Editing an antibody Fv against a PRC-barrel protein

The starting design is an antibody Fv that sits over a loop and the neighbouring strands of a PRC-barrel domain-containing protein from Nitrososphaerota. All structures and changes in binding here are computed, with none measured. Numbering runs sequentially along each chain.

Target: MDWKEISNSKKVVRASDQRLCGNVFAEYNENIIVIQGVEIKSREYMIPKSKVDHYDGKEVYLSIPYDKLSEFDF

Starting design: VH: EVQLVQSGAEVKKPGASVKVSCKASGFTFTKSFIHWVRQRPGQGLEWIGWIKLYLGFIMFDPKFQGKARITVDASISTAYLELSRLRSDDTAVYYCSREGLEYWGQGTLVTVSS VL: AVVMTQTPLSLPVTLGQPASISCKSSQSLLLDDGEYDLNWFQQRPGQSPKRLIYLGAKRSSGVPDRFSGSGSGTDFTLKISRVEAEDLGVYYCWQVTNFLGTFGQGTKLEIK

Structure prediction before any mutation:
Amino acid sequence: MDWKEISNSKKVVRASDQRLCGNVFAEYNENIIVIQGVEIKSREYMIPKSKVDHYDGKEVYLSIPYDKLSEFDF
Amino acid sequence: EVQLVQSGAEVKKPGASVKVSCKASGFTFTKSFIHWVRQRPGQGLEWIGWIKLYLGFIMFDPKFQGKARITVDASISTAYLELSRLRSDDTAVYYCSREGLEYWGQGTLVTVSS
Amino acid sequence: AVVMTQTPLSLPVTLGQPASISCKSSQSLLLDDGEYDLNWFQQRPGQSPKRLIYLGAKRSSGVPDRFSGSGSGTDFTLKISRVEAEDLGVYYCWQVTNFLGTFGQGTKLEIK
């Protein structure tokens, strides 16, 4: 998985239930930084790369459902 | 009191570059954003891009990708917009604003003429 | 990119009468908490823009209550209950859903 290309392109991230999680903004150690929302009301997640299920060349899909994203707030 | 104070007017020739500054005061750096917006003579507002100050993340409108650069000097609470290879249709007032576009700088007129 | 379409582009008004400006987005502006990322700005001649409404319907500090925002999904409206001379200028809608921002084309509010 080419995380530099994915983060530079700000690829879309979806949860296992297909809900929109935001976009990949950076790679940081064994994590990715995902930001969702608008700037006055954003959610920012540091998600372990181990929670990424796959990348289809367009979007990143997580192995966790959307309602578990709050566990990765930073 | 939150303020955004921009650098003064610039006159440039086609092909040159310009760097506009936006100095913030009245707050500490947090998870905030600085937007850049331009307004060409007699026209509407055009969003250029933003920088997220804490982590330095940047997004641009596609038409400014490769044309614009946004940088920050956090030690002086200042954001910069740099435009390269200026053309006459880059003549505009350039504004900075914080997240939510609640606070606006006074604008910086950049004139590009031969 | 989300396209924001304002109507009308020019709105002649009589002072003391209501005014209404429409903004339509090319895709839903719904946020994950049920609010909408639709914001309204006023620009008086020769001035920087001023935010009037954010998150669909919330008035910014110091904005008179004659200004109201409404709408949902892709269809949004700014209303001025009674136009005053200080309200003349250009009005813009704005969104930054998924961190890519776009303005509407603007609506010029001018004396009939």

The target loop from Gly37 to Lys41 lies between the antibody chains. Its Glu39 hydrogen-bonds to heavy-chain His35 and the Gly100 backbone, and its Lys41 forms salt bridges with light-chain Asp33 and Glu35. On the strands, heavy-chain Trp50 and Phe57 and light-chain Phe99 gather around target Phe25, while heavy-chain Lys52 pairs with target Glu44.

Round 1. Swapped into the starting design, light-chain L31Y/L55V/F99I impairs predicted binding. The original side chains cover target Val38, Ile40, Lys41 and the Phe25 patch. Reshaping them together may spoil the fit, but the variant has no reliable pose to show how.

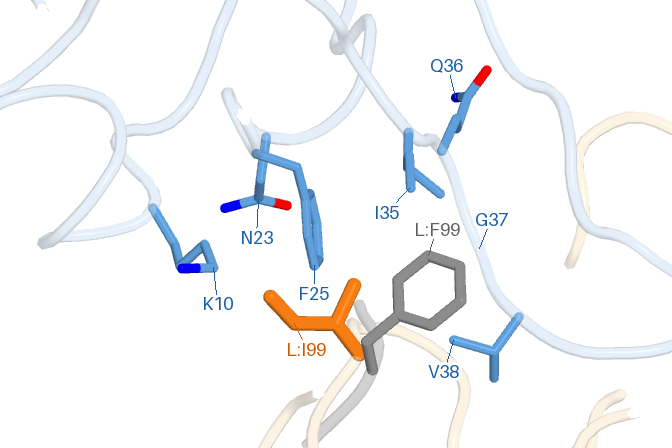
Light-chain F99I near target Phe25, Ile35 and Val38, with the old side chain gray, the new one orange and target residues blue. These views use one predicted model apiece and draw its polar contacts as dashes; some don't hold up in repeat predictions, and the text doesn't count them.

Round 2. After heavy-chain F33I/H35T, predicted affinity is about the same. Isoleucine still lies against target Glu39 and threonine keeps the hydrogen bond, suggesting that neither ring is essential in this pose. The starting design remains the working design.

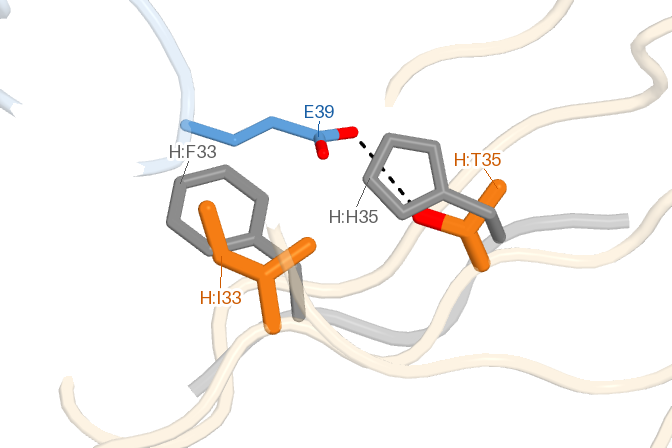
Heavy-chain F33I/H35T beside target Glu39.

Round 3. Heavy-chain K52D with light-chain L31E/V96T/F99L is likely very detrimental to binding. No pose is dependable. Replacing the lysine that pairs with target Glu44 by an acid could cause repulsion, though the other edits may contribute.

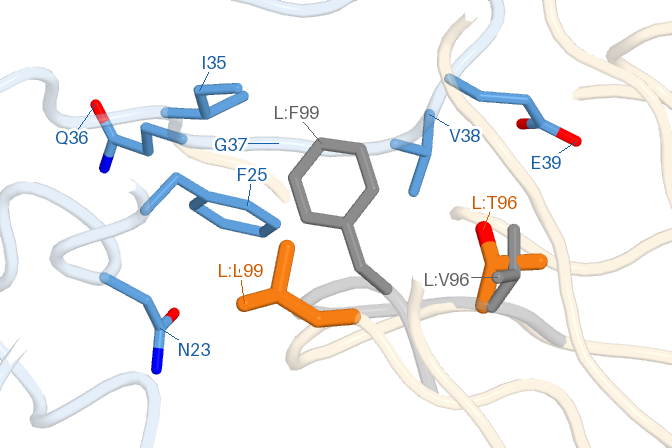
Light-chain V96T/F99L near target Phe25, Val38 and Glu39, with the variant overlaid on the earlier pose.

Round 4. In silico, heavy-chain F33L/F57W with light-chain V96L/F99Q should lower affinity sharply. The placement is uncertain. Both phenylalanines on target Phe25 and Ile35 change, one growing and one turning polar, which may disrupt that hydrophobic patch.

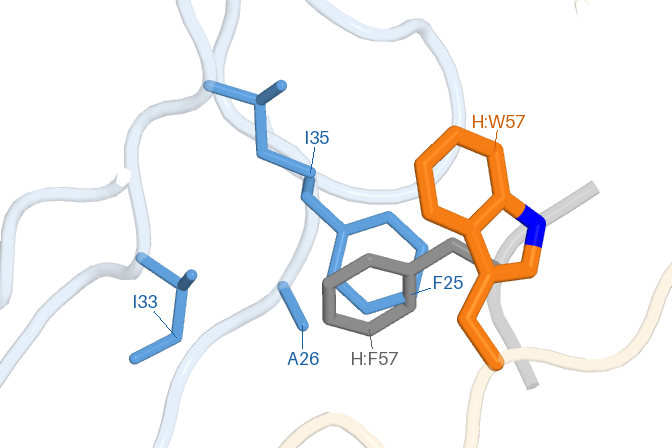
Heavy-chain F57W near target Phe25, Ile33 and Ile35.

Round 5. With heavy-chain M59F and light-chain D32Y/F99N, predicted binding goes down. Met59 had rested on target Lys10, and Asp32 only grazed the target. Asparagine seems a poor substitute for Phe99 on a nonpolar surface, but there is no trustworthy pose to check.

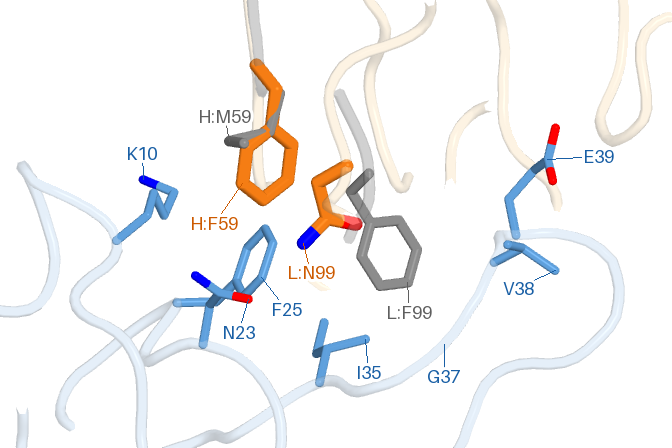
Heavy-chain M59F and light-chain F99N near target Lys10, Phe25 and Ile35, with the variant overlaid on the earlier pose.

Round 6. The variant with heavy-chain K52L/G100K and light-chain L31I/D37V is predicted to bind less tightly than the working design. Its pose is unresolved. Leucine cannot keep the salt bridge to target Glu44, and a lysine replacing Gly100 might crowd target Glu39.

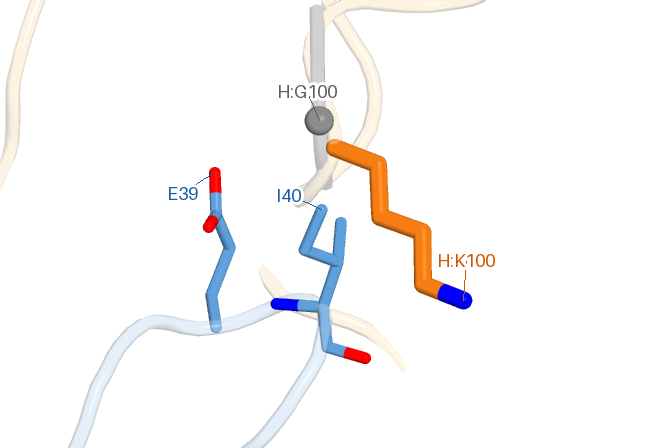
Heavy-chain G100K near target Glu39 and Ile40, with the variant overlaid on the earlier pose.

Round 7. Light-chain L31I/E35V/N98F leaves predicted binding essentially unaltered. Ile31 keeps the contact with target Val38, Val35 gives up a salt bridge to Lys41, and Phe98 finds no lasting partner. The pose shifts, and new packing by light-chain Tyr54 on target Ile40 may offset the loss. These edits are not kept.

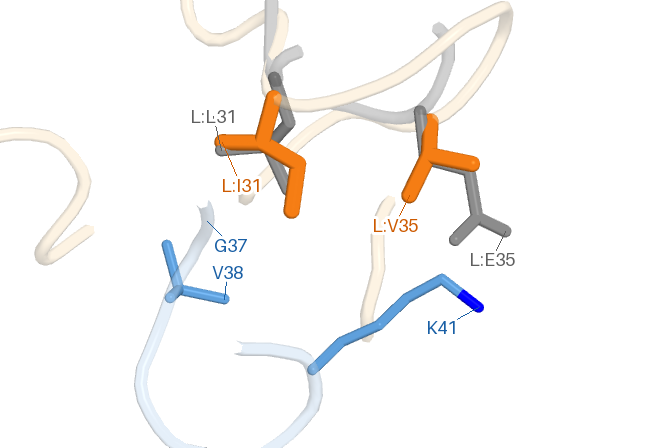
Light-chain L31I/E35V near target Val38 and Lys41, with the old binder overlaid on the new pose.

Round 8. After heavy-chain F33Y/F57L, predicted affinity is much higher. Tyr33 still packs against target Glu39, and its hydroxyl adds a hydrogen bond to Glu44. Leu57 keeps Phe25 but covers less of the strands, while heavy-chain Leu55 gains target Tyr28 and Met46. The new bond or an easier fit could explain the gain, and both edits enter the working design.

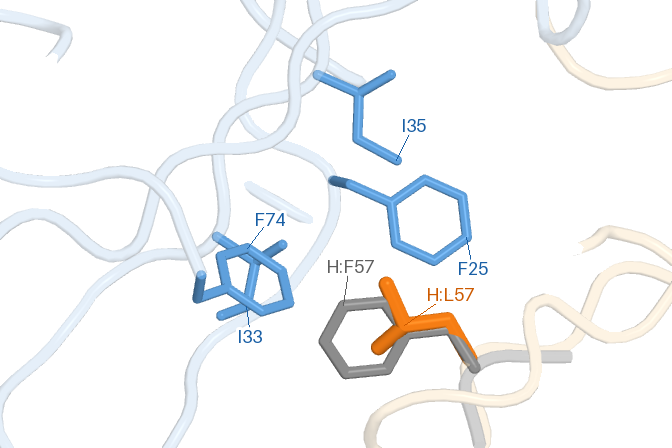
Heavy-chain F57L near target Phe25, Ile33 and Ile35, with the old binder overlaid on the new pose.

Round 9. Heavy-chain W50V/L55S/L57I with light-chain D32H is expected to be strongly detrimental. Ile57 still reaches target Phe25, but the smaller Val50 loses it, and Ser55 lets go of Tyr28, Met46 and Phe74. His32 drops the hydrogen bond that Asp32 now makes to target Gln36. The pose moves, plausibly because so much hydrophobic support is gone.

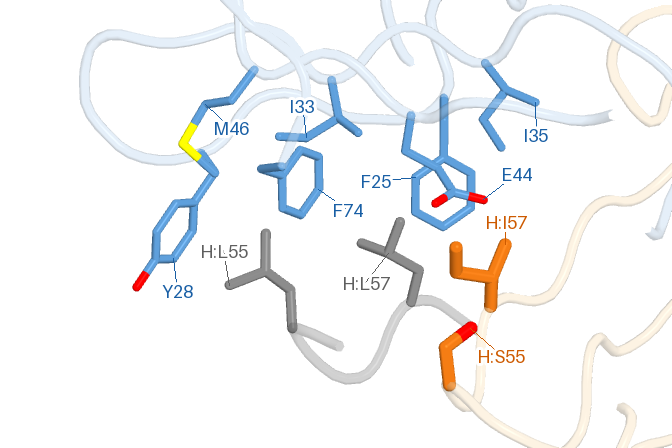
Heavy-chain L55S/L57I near target Phe25, Tyr28, Met46 and Phe74.

Round 10. In silico, light-chain D32S/E35D/D37Y/T97F should raise affinity. Where Asp37 met only target Val38, Tyr37 lies along Val38, Glu39 and Ile40 and hydrogen-bonds to Glu39. Phe97 packs on Val38, and Asp35 preserves the Lys41 salt bridge. Fuller coverage of the loop probably outweighs the Leu20 and Gln36 contacts lost with Ser32. This becomes the working design.

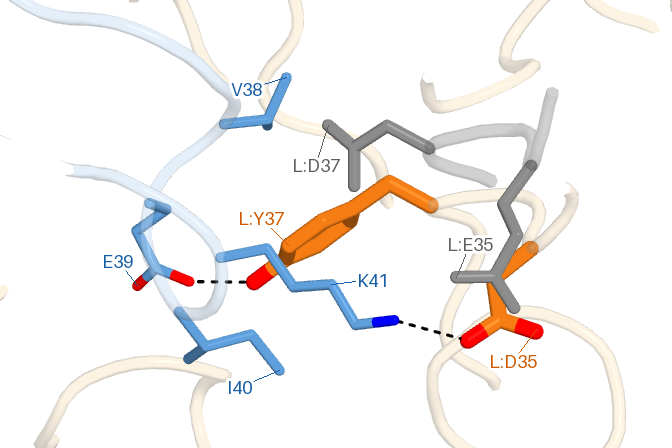
Light-chain E35D/D37Y along target Val38, Glu39, Ile40 and Lys41.

Round 11. With light-chain L30V/V96G/F99L, predicted binding goes up. Gly96 trades side-chain packing on target Glu39 for a backbone-to-backbone hydrogen bond with Val38, perhaps because removing the side chain lets the loop approach. Leu99 keeps the phenylalanine's partners, and Val30 only brushes target Leu20. The pose shifts, bringing heavy-chain Tyr33 against target Val38 and Glu44. All three edits carry forward.

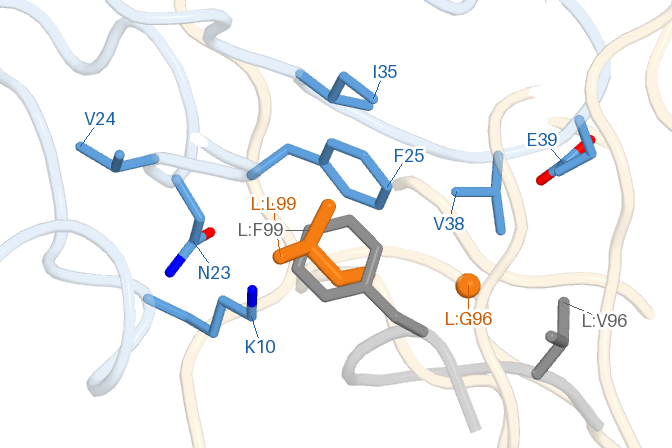
Light-chain V96G/F99L near target Phe25, Ile35, Val38 and Glu39.

Round 12. The variant with heavy-chain G100L and light-chain F97H/L99Y is predicted to bind far less tightly. Leu100 gains contact with target Glu39 and Ile40, and Tyr99 bonds to the backbone of Ile35 and Gly37. However, His97 loses Phe97's packing on Leu20 and its backbone bonds to Gln36 and Gly37. The added bulk may push the loop out of register.

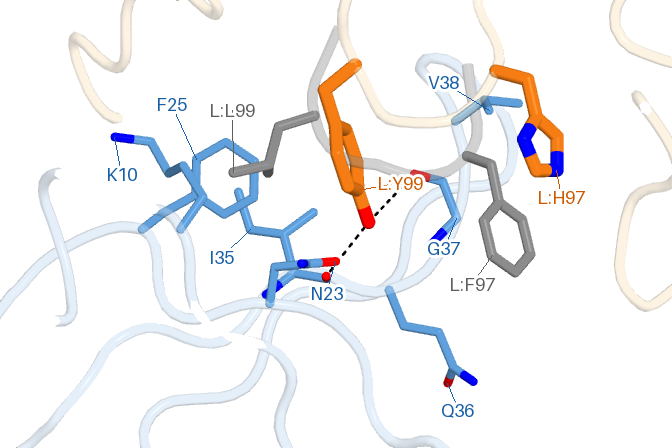
Light-chain F97H/L99Y near target Phe25, Ile35, Gln36 and Gly37.

Round 13. Swapped into the working design, heavy-chain L57W with light-chain Y37K severely impairs predicted binding. Trp57 extends its reach to target Ile35 and Phe74. Lys37, though, only skims the loop, where Tyr37 had packed closely and bonded to the backbone of Val38, Glu39 and Ile40. That loss is the likelier cause.

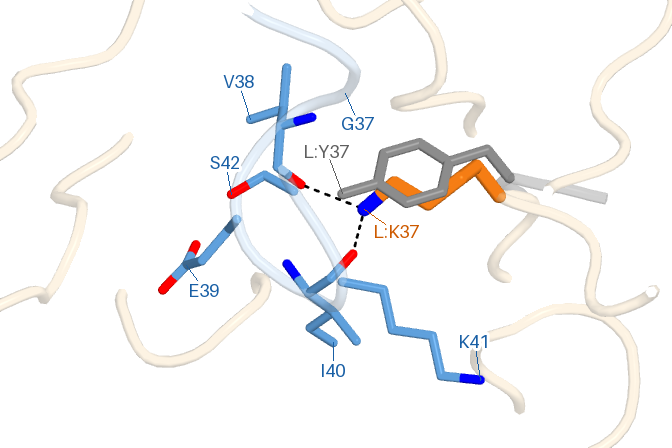
Light-chain Y37K beside the target loop from Gly37 to Ser42.

Round 14. After heavy-chain L55K/E102K with light-chain L31Q/Y37K, predicted affinity is much lower. Lys55 gains a salt bridge to target Glu44, and Lys102 stays clear of the target. Gln31 loses Leu31's packing on Gln36 and Lys41, and Lys37 retains only part of the tyrosine's hold. The new charge pair apparently cannot make up for a looser loop.

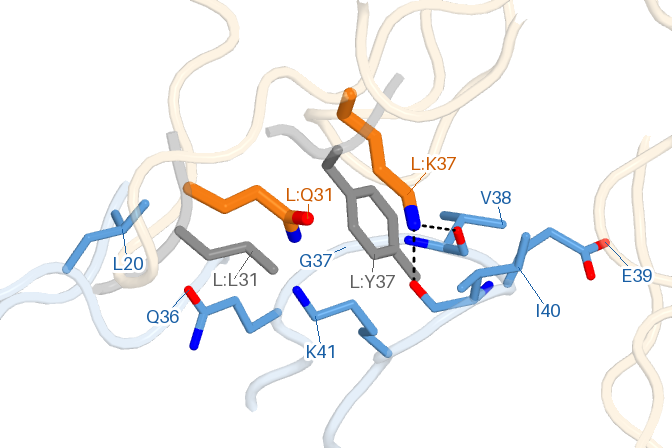
Light-chain L31Q/Y37K near target Gln36, Val38, Ile40 and Lys41.

Round 15. Heavy-chain M59D with light-chain V30I/N98Y is likely very harmful to binding. Asp59 forms a salt bridge with target Lys10, Tyr98 trades Asn23 for Leu20, and Ile30 makes no stable contact. A charge against target Phe25 may be costly, but the contacts do not clearly explain so large a drop.

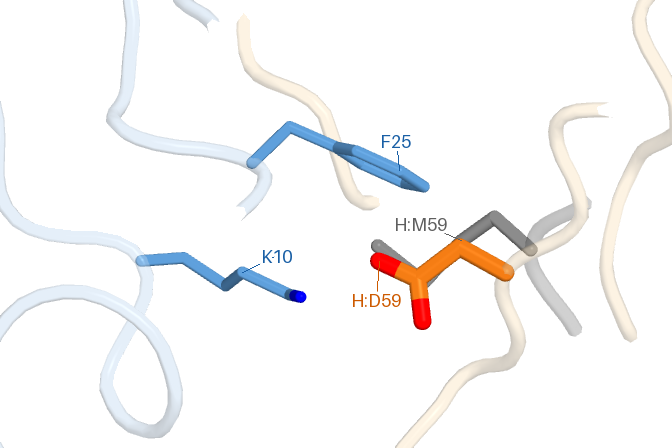
Heavy-chain M59D beside target Lys10 and Phe25.

Round 16. In silico, heavy-chain L57P with light-chain D33T/N39R should lower affinity greatly. No convincing pose emerges. The edits replace a leucine on target Phe25 and Ile33, an acid paired with Lys41, and an asparagine bonded to Glu39, so any of them could be responsible.

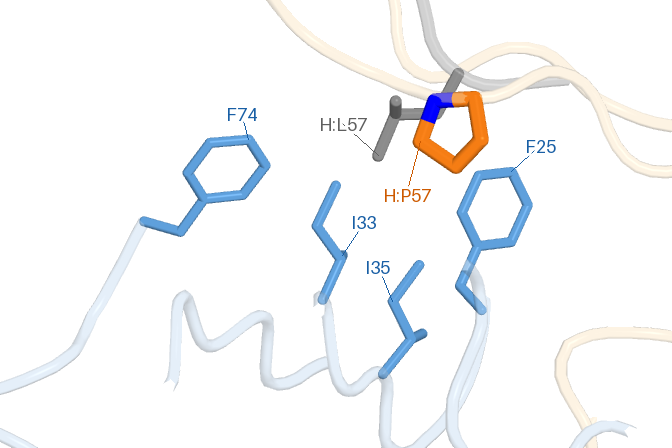
Heavy-chain L57P near target Phe25 and Ile33, with the variant overlaid on the earlier pose.

Round 17. With light-chain L55W/N98S, predicted binding falls steeply. Trp55 packs on target Lys41 as leucine did, and Ser98 loses Asn23. Light-chain Leu31 also leaves Lys41, and Tyr37 moves a backbone bond from Val38 to Lys41. The larger ring may distort the fit, although these changes look modest for the outcome.

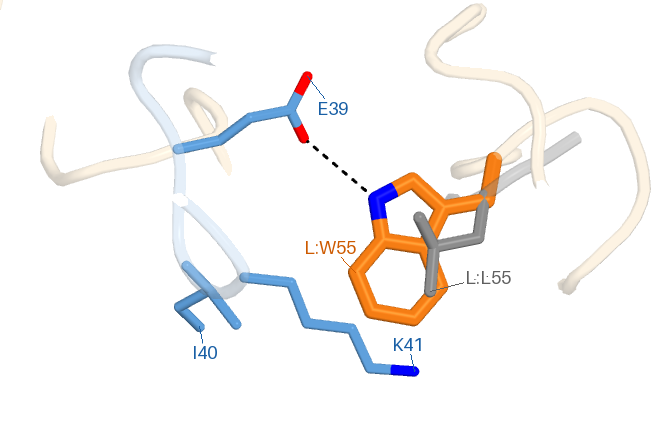
Light-chain L55W near target Glu39, Ile40 and Lys41.

The best design overall comes from round 11. It carries heavy-chain F33Y/F57L and light-chain L30V/D32S/E35D/D37Y/V96G/T97F/F99L, has a confidently modelled interface, and is predicted to bind far better than the start.

Final design: VH: EVQLVQSGAEVKKPGASVKVSCKASGFTFTKSYIHWVRQRPGQGLEWIGWIKLYLGLIMFDPKFQGKARITVDASISTAYLELSRLRSDDTAVYYCSREGLEYWGQGTLVTVSS VL: AVVMTQTPLSLPVTLGQPASISCKSSQSLVLSDGDYYLNWFQQRPGQSPKRLIYLGAKRSSGVPDRFSGSGSGTDFTLKISRVEAEDLGVYYCWQGFNLLGTFGQGTKLEIK

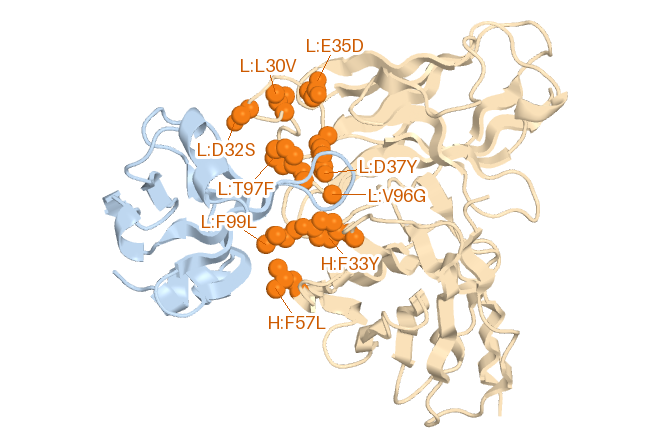
The final complex, with the target pale blue, the binder pale orange and side chains that differ from the start as orange spheres.

The predictions favor a binder that holds the target loop from Gln36 to Lys41 closely, including its backbone. In the light chain, that means tyrosine at 37, glycine at 96 and phenylalanine at 97, with Asn39 bonding to target Glu39 and acids at 33 and 35 facing Lys41. In the heavy chain, Tyr33 and His35 cover target Val38, and the tyrosine hydroxyl reaches Glu44.

On the strands, the predictions favor hydrophobic cover for target Phe25 from heavy-chain Trp50, Leu57 and Met59 and light-chain Leu99, with heavy-chain Leu55 on target Phe74. They disfavor variants that shrink Trp50, put polar groups on this patch, replace light-chain Tyr37 with lysine, or add bulk at heavy-chain 100 or light-chain 55. New salt bridges do not rescue variants that lose packing on the loop. Since every round combines edits, these preferences for individual positions remain inferences.